Student: The target is a site-specific integrase from Bacilli, or possibly one domain of it: MNVSENFYIKEELKKIFDCFKKLNDKRAITFFRVFAFLGLRKDEAMALQWKDIDFENRTVSIDKTLVELNKGELLIQSTKTDSSPRVITVDSGTLSLLKEWKNYIIQQKLSLGIREENLENNVVFSPSVLYRKTQYLGKAYPNHVMARVKKHFPNLKIIKVHDFR

The starting nanobody, numbered sequentially along its chain, is: QVQLQESGGGLVQPGGSLRLSCAASGSDLILYIAGWYRQAPGKQREQVATIPIGGSTNYADSVKGRFTISRDNAKNTVYLQMNSLKPEDTAVYYCNAEPLGFDYGIGDSWGQGTQVTVSS

Computed backbone of the complex, before any changes:
């Protein structure tokens, strides 16, 4: 019987988002909101670029994935069939979080004197502006976020990243 | 990588107060969840208090109402005000900085510790 399991997962999601808020982890809040509420695959969410978000028409284009090559190199690839690409209408709450996250990145760059000339081509969920070792988050990023939640809130029951969808 | 130096420990009588300081260098603490941990002889290191930038402070149940964590971002310093000290608070206190927003390969930074002894 999966009805009570579905209800239980929704309640666990609320608790986990509260933990993100307590930690003030703005990237994690936004990432898991997008991942869970838009039903994206993990690799699609990680490949999302600012140019894929249409704030005026309230849509997100999903047509790319993050792939790992030999020795851990990461790059973005187009999805391979027409049945994979899609445009999703986005709720106002998710758009508000995306806008807040975008503004946070811009303000961090301004405070450090960093000019960004083509932000629209950057991924939405990027490494810290002060840590420039790579252009993309590693594919284990969502698991690292959940491990941080468990570290700070050890009595909280943790759901798996797959269950956010 | 951030480097952390604790100060303010010492010997104090039960009921007394101490203020620990943790000065950070090499990186800005606003990038970190700052915290205090402690380890008594023969015990495991335990979380005492944490303070993320712009987030909620969190305390171990054993210190709630007696200890206050705070930060001064302009001085790149985090503090632990310890009031109503008890003998069971005797431990080495460690400052900790956990990178927030970094993705991998960067672990927590720890200070060398400062001894707090509560004894009559």
């Amino acid at each position: 019987m999966n009805v009570s399991e579905n209800f239980y997962i929704k309640e666990e999601l609320k608790k986990i988002f509260d933990c993100f808020k307590k930690l003030n982890d703005k990237r994690a809040i936004t990432f898991f909101r997008v991942f869970a509420f838009l039903g994206l695959r993990k690799d699609e969410a990680m490949a999302l670029q600012w140019k894929d978000i249409d704030f005026e028409n309230r849509t997100v284009s999903i047509d790319k994935t993050l792939v790992e090559l030999n020795k851990g190199e990461l790059l973005i690839q187009s999805t391979k069939t027409d049945s994979s690409p899609r445009v999703i209408t986005v709720d106002s709450g998710t758009l508000s979080l995306l806008k807040e996250w975008k503004n946070y990145i811009i303000q961090q760059k301004l405070s450090l004197g960093i000019r960004e000339e083509n932000l629209e081509n950057n991924v939405v969920f990027s490494p810290s502006v002060l840590y420039r070792k790579t252009q993309y988050l590693g594919k284990a990023y969502p698991n690292h976020v959940m491990a941080r939640v468990k570290k700070h809130f050890p009595n909280l029951k943790i759901i798996k990243v797959h269950d956010f969808r | 990588q951030v480097q952390l130096q604790e100060s303010g420990g010492g010997l104090v009588q039960p009921g007394g107060s101490l203020r620990l300081s943790c000065a950070a260098s090499g990186s800005d603490l606003i990038l970190y969840i700052a915290g205090w941990y402690r380890q008594a002889p023969g015990k495991q290191r335990e979380q005492v208090a944490t303070i993320p930038i712009g987030g909620s402070t969190n305390y171990a149940d054993s210190v709630k109402g007696r200890f206050t964590i705070s930060r001064d971002n302009a001085k790149n310093t985090v503090y632990l005000q310890m009031n109503s000290l008890k003998p069971e608070d005797t431990a080495v206190y460690y400052c900790n900085a956990e990178p927030l927003g970094f993705d991998y390969g960067i672990g927590d930074s720890w200070g060398q510790g400062t001894q707090v002894t509560v004894s009559s």

How does it sit?

Tutor: Mostly through CDR3. Binder Glu98 forms salt bridges with target Arg148 and Lys151, while binder Phe102 and Ile106 rest on target Tyr131. CDR2 meets target Lys22, Leu23 and Asn24. All structures and binding outcomes here come from computation, not experiment.

Student: What happens with E98S, L100H and F102W?

Tutor: A large predicted loss, with no reliable placement on the target. Removing Glu98's salt bridges may contribute, but the swaps cannot be separated.

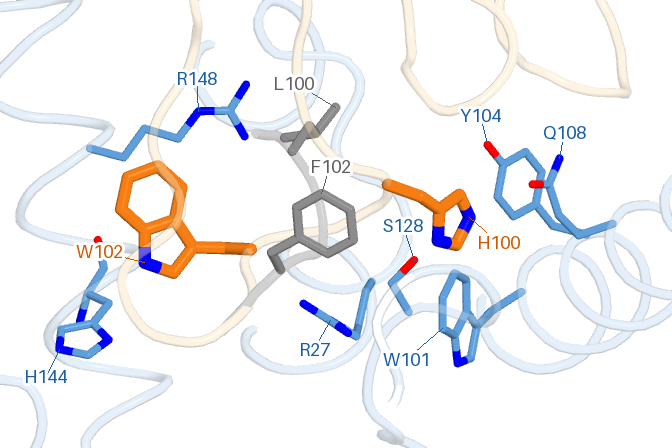
F102W and L100H, with old side chains gray and new ones orange, near target Arg27, Trp101 and Arg148 in blue. The close-ups each come from a single predicted structure, whose polar contacts are dashed; some don't hold up in repeat predictions, and the text doesn't count them.

Student: And I33V, P52F and L100P?

Tutor: Computed binding goes up sharply. The pose shifts, and where binder Pro52 met only target Leu23, Phe52 also reaches Lys22, His152 and Phe153, plausibly filling a hydrophobic patch. Binder Val33 now meets target Leu23, and Pro100 meets target Asn24. This becomes the template, the design that further swaps build on.

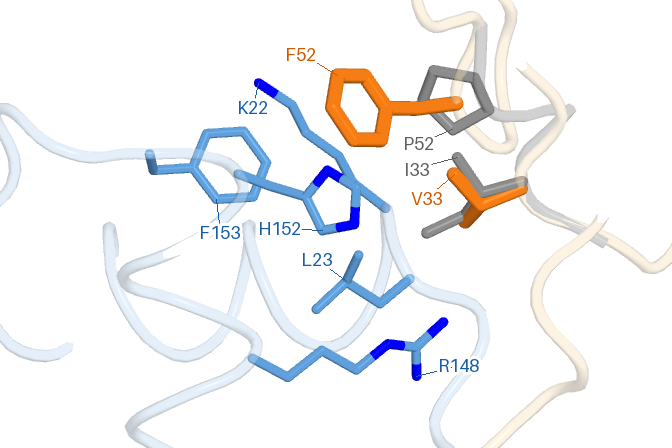
P52F and I33V near target Leu23, His152 and Phe153, with the old binder overlaid on the new pose.

Student: What about I53T, N58L and G105H?

Tutor: That underperforms in silico. The binder loses hydrogen bonds from positions 53 and 58 to the backbones of target Lys22 and His152. His105 gains packing around target Tyr131, apparently too little to compensate.

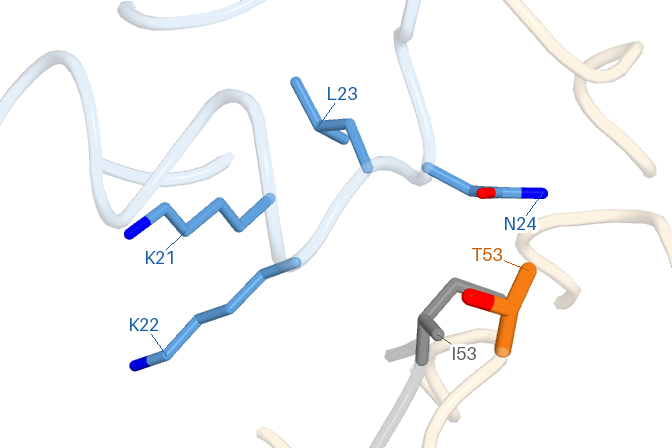
I53T near target Lys22 and Asn24.

Student: How do L31F, F52H and E98D fare?

Tutor: The modelled interaction gets much weaker, and no dependable pose emerges. Polar histidine may suit Phe52's patch poorly, though there are no contacts to confirm it.

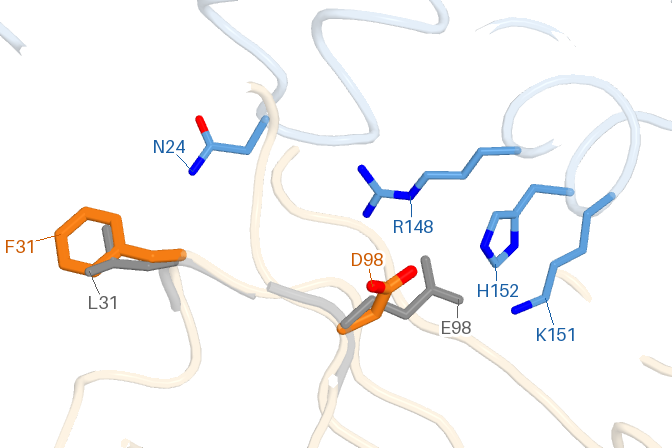
E98D and L31F overlaid on the earlier pose, near target Asn24, Arg148 and Lys151.

Student: And I53L with Y104M?

Tutor: A poorer predicted binder. In a shifted pose, binder Leu53 lacks the backbone hydrogen bond to target Lys22, and binder residue 104 leaves target Gly138 and His144 for Pro127 and Tyr131.

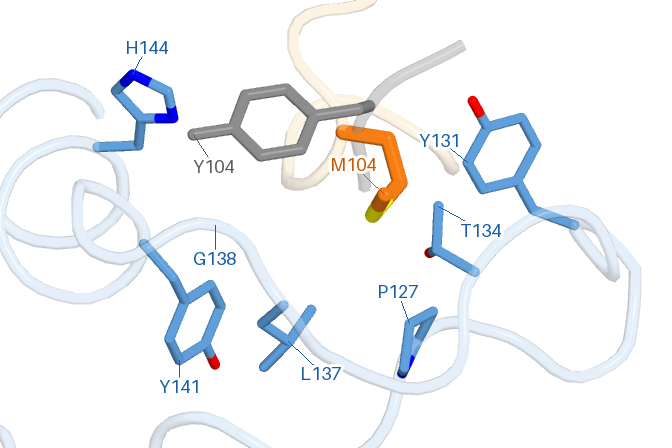
Y104M among target Pro127, Tyr131 and His144.

Student: What do F52H, E98A and D108N do?

Tutor: Computed binding goes down steeply, leaving the pose uncertain. Alanine cannot make Glu98's salt bridges, and Phe52 is gone again; either could matter.

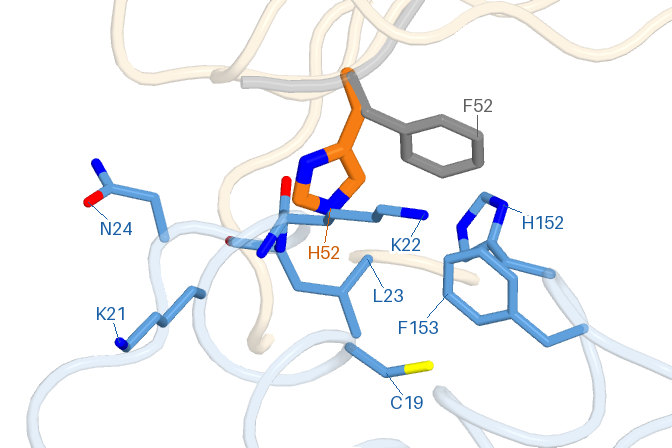
F52H overlaid on the earlier pose, near target Leu23, His152 and Phe153.

Student: How about G101A and D103P?

Tutor: A predicted gain, and the new template. Binder Pro103 gives up a salt bridge to target Arg27, but Ala101 hydrogen-bonds to that arginine through its backbone and leans on target Asp25. Binder Phe102 gains target Trp101, Tyr104 and Ile105. Both swaps restrict backbone motion, which may steady the loop.

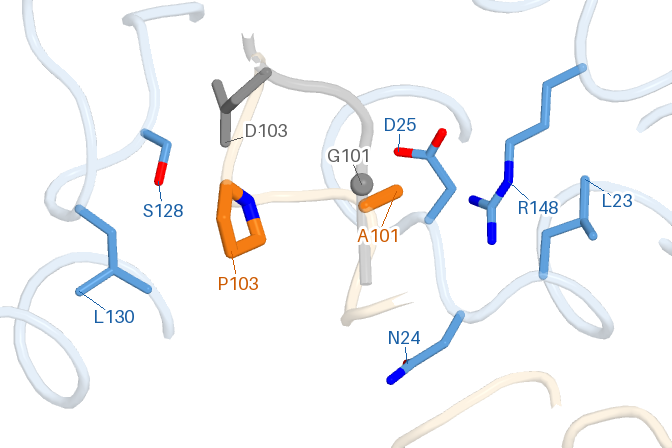
D103P and G101A near target Asp25, Ser128 and Leu130, with the old binder overlaid on the new pose.

Student: What comes of E98D, P99N and Y104P?

Tutor: This outperforms the template in silico and replaces it. Binder Tyr104 only grazed target Ser128; with the pose shifted, Pro104 nestles against the target helix at Tyr141, His144, Val145 and Arg148. Binder Asp98 keeps the salt bridge to target Arg148, though not Lys151, and Asn99's backbone bonds to the same arginine. The new packing may outweigh lost hydrogen bonds at target Lys22 and Asn24.

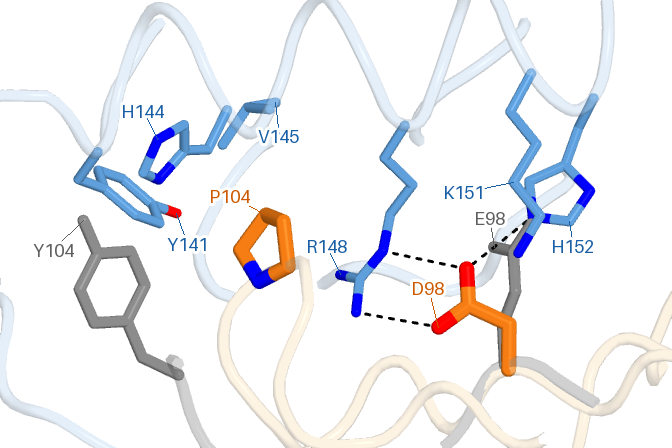
Y104P and E98D near target Tyr141, His144 and Arg148, with the old binder overlaid on the new pose.

Student: And P100F, P104K and D108W?

Tutor: A much poorer predicted binder. Binder Lys104 abandons proline's helix contacts and puts a positive charge beside target Lys151, while Trp108 cannot keep Asp108's salt bridge to that lysine. Charge mismatch is a likely contributor.

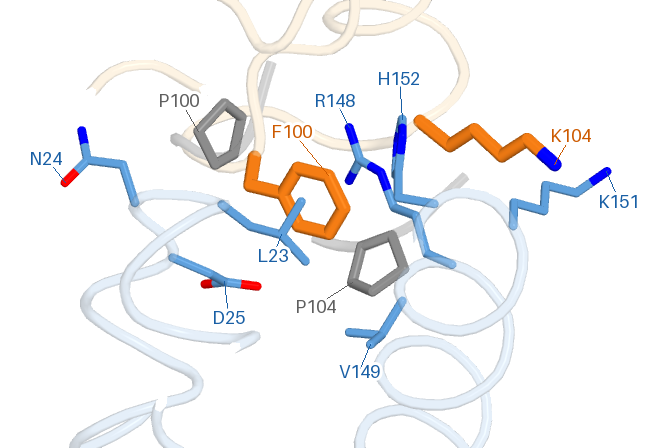
P100F and P104K near target Leu23, Arg148 and Lys151.

Student: What of F102Q and P104I?

Tutor: The modelled interaction gets weaker. Binder Gln102 hydrogen-bonds to target Tyr131 but loses Ser128 and Leu130, and binder Ile104 misses target Tyr141 and Val145. Both seem to fit less fully than the rings they replace.

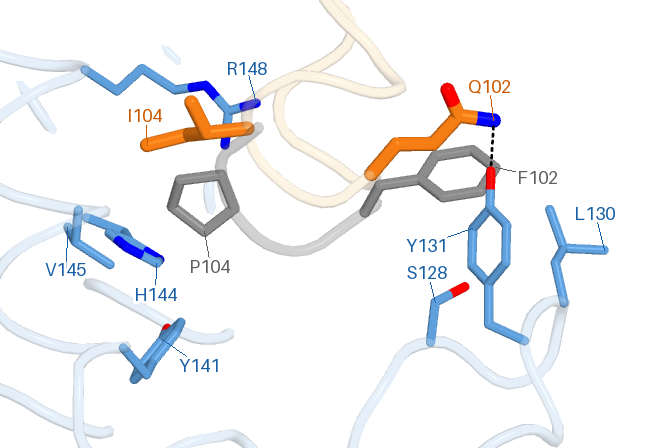
F102Q and P104I near target Tyr131, His144 and Arg148.

Student: Suppose the step is I53R, P104A and I106L?

Tutor: It underperforms badly in silico. On the target helix, the binder's small Ala104 retains only His144 and Arg148. Binder Leu106 slips off target Tyr131, and Pro100 off target Asn24 and Asp25, so packing thins in several places.

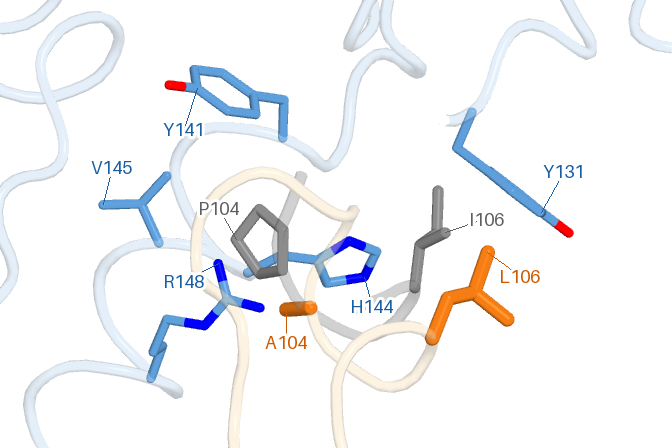
P104A and I106L near target Tyr131, His144 and Arg148.

Student: And I30S with F102L?

Tutor: Computed binding is about level, so the template stays. Binder position 30 has no lasting contact either way. Leu102 still touches target Leu130 and keeps the backbone bond to target Arg148, suggesting that an aromatic ring is optional here.

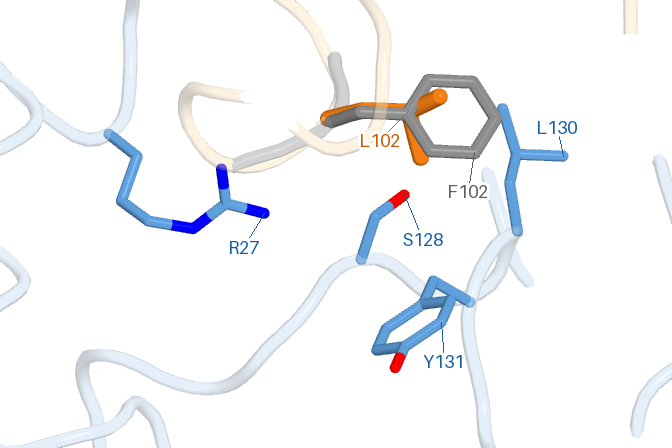
F102L near target Ser128, Leu130 and Tyr131.

Student: What follows from A101I, F102T and I106R?

Tutor: The predicted loss is large. The bulkier binder Ile101 loses backbone bonds to target Arg27 and Ser128, Thr102 leaves target Leu130, and Arg106 leaves target Tyr131. An added hydrogen bond from Thr102 to target Arg148 apparently cannot repay that.

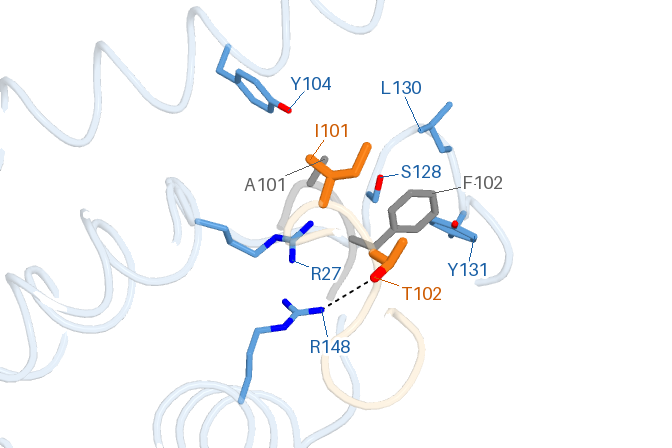
F102T and A101I near target Arg27, Tyr131 and Arg148.

Student: How about F102L with I106E?

Tutor: The modelled interaction hardly changes, and the template stands. Both binder positions stop packing against target Tyr131, while Leu102 keeps the backbone bond to target Arg148. The contacts do not explain why this costs so little.

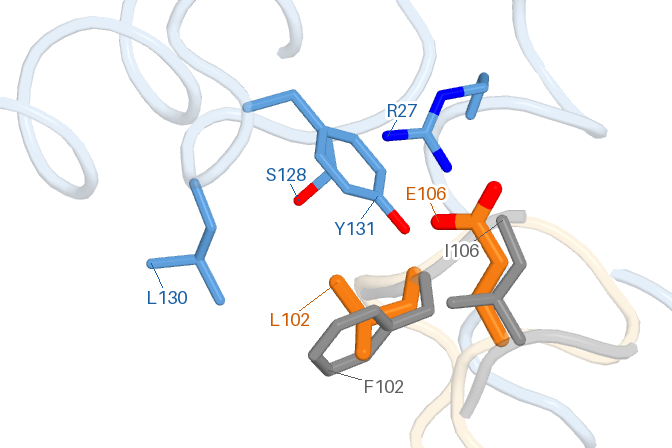
F102L and I106E near target Ser128, Leu130 and Tyr131.

Student: And N99Y, P104H and D108N?

Tutor: Computed binding goes far down. Binder His104 only brushes target His144, Tyr99 loses the backbone bond to target Arg148, and Asn108 offers target Lys151 a hydrogen bond in place of a salt bridge. Each may loosen the hold on that helix.

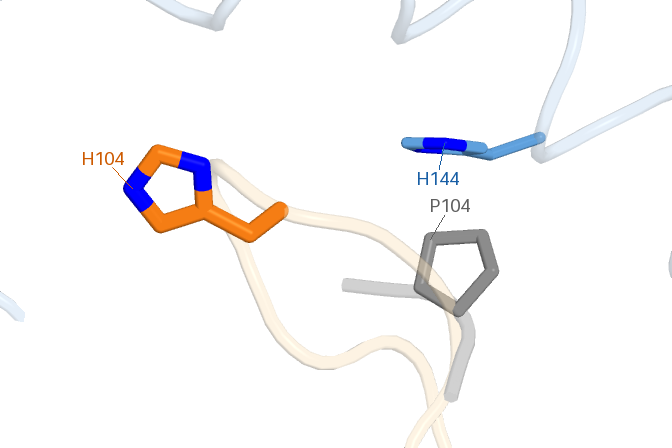
P104H beside target His144, with the old binder overlaid on the new pose.

Student: What about F52K, S56Q and F102I?

Tutor: A far poorer predicted binder, without a trustworthy pose. One possible cause is that binder Lys52 brings charge to a largely hydrophobic patch beside target Lys22.

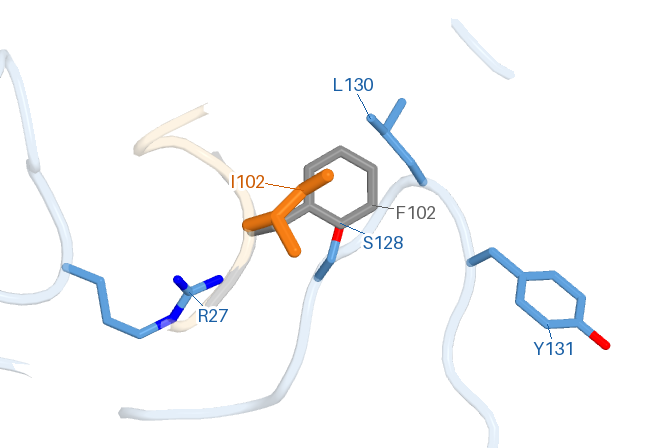
F102I near target Leu130 and Tyr131.

Student: How does the step with P100L, F102G and P103D go?

Tutor: The modelled interaction gets far weaker. Binder Asp103 regains the salt bridge to target Arg27 but loses proline's packing on target Pro127 and Leu137. Gly102 has no side chain to offer target Leu130 and Tyr131. Removing prolines and adding glycine may also slacken the loop.

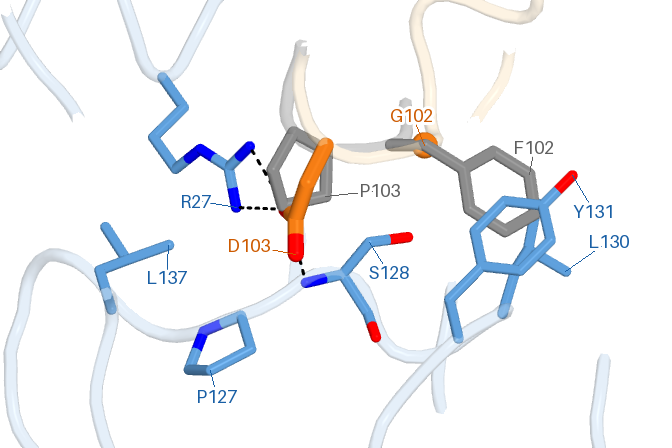
P103D and F102G near target Arg27, Pro127 and Tyr131.

Student: And F52Y with S56Y?

Tutor: A large predicted loss. Binder Tyr52 stops packing against target Lys22 and His152 and hydrogen-bonds to that histidine's backbone, while binder Asn58 loses its own bond there. The hydroxyl may disturb a close fit, though binder Tyr56, now against target Lys22, could share the blame.

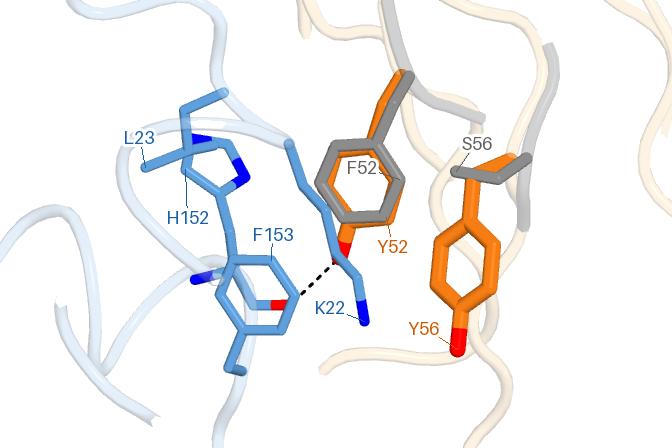
F52Y and S56Y near target Lys22, His152 and Phe153.

Student: Which design comes out best overall?

Tutor: The template carrying I33V, P52F, E98D, P99N, L100P, G101A, D103P and Y104P. It has a confidently modelled interface and is a far better predicted binder than the start: QVQLQESGGGLVQPGGSLRLSCAASGSDLILYVAGWYRQAPGKQREQVATIFIGGSTNYADSVKGRFTISRDNAKNTVYLQMNSLKPEDTAVYYCNADNPAFPPGIGDSWGQGTQVTVSS

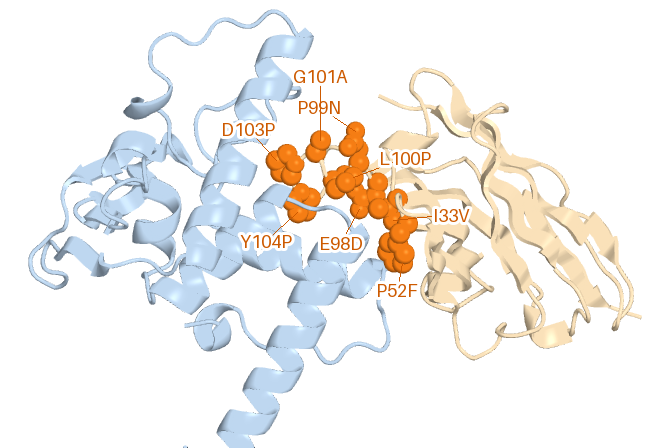
The final complex, with the target pale blue, the binder pale orange and side chains changed from the start as orange spheres.

Student: So what does this target want from a binder?

Tutor: The predictions favor phenylalanine at binder position 52, against target Leu23, His152 and Phe153, and proline at 104, against the target helix from Tyr141 to Arg148. They favor acidic residues at binder 98 and 108, facing target Arg148 and Lys151. Binder Asn99, Pro100, Ala101 and Pro103 help shape a compact, probably stiff loop whose backbone bonds to target Arg27 and Arg148. Binder position 102 accepts phenylalanine or leucine.

Designs fare worse in the models with polar or charged residues at 52, replacements for Pro104, neutral residues at 98 or 108, or a looser loop. Since the swaps come in groups, these single-position preferences remain inferences.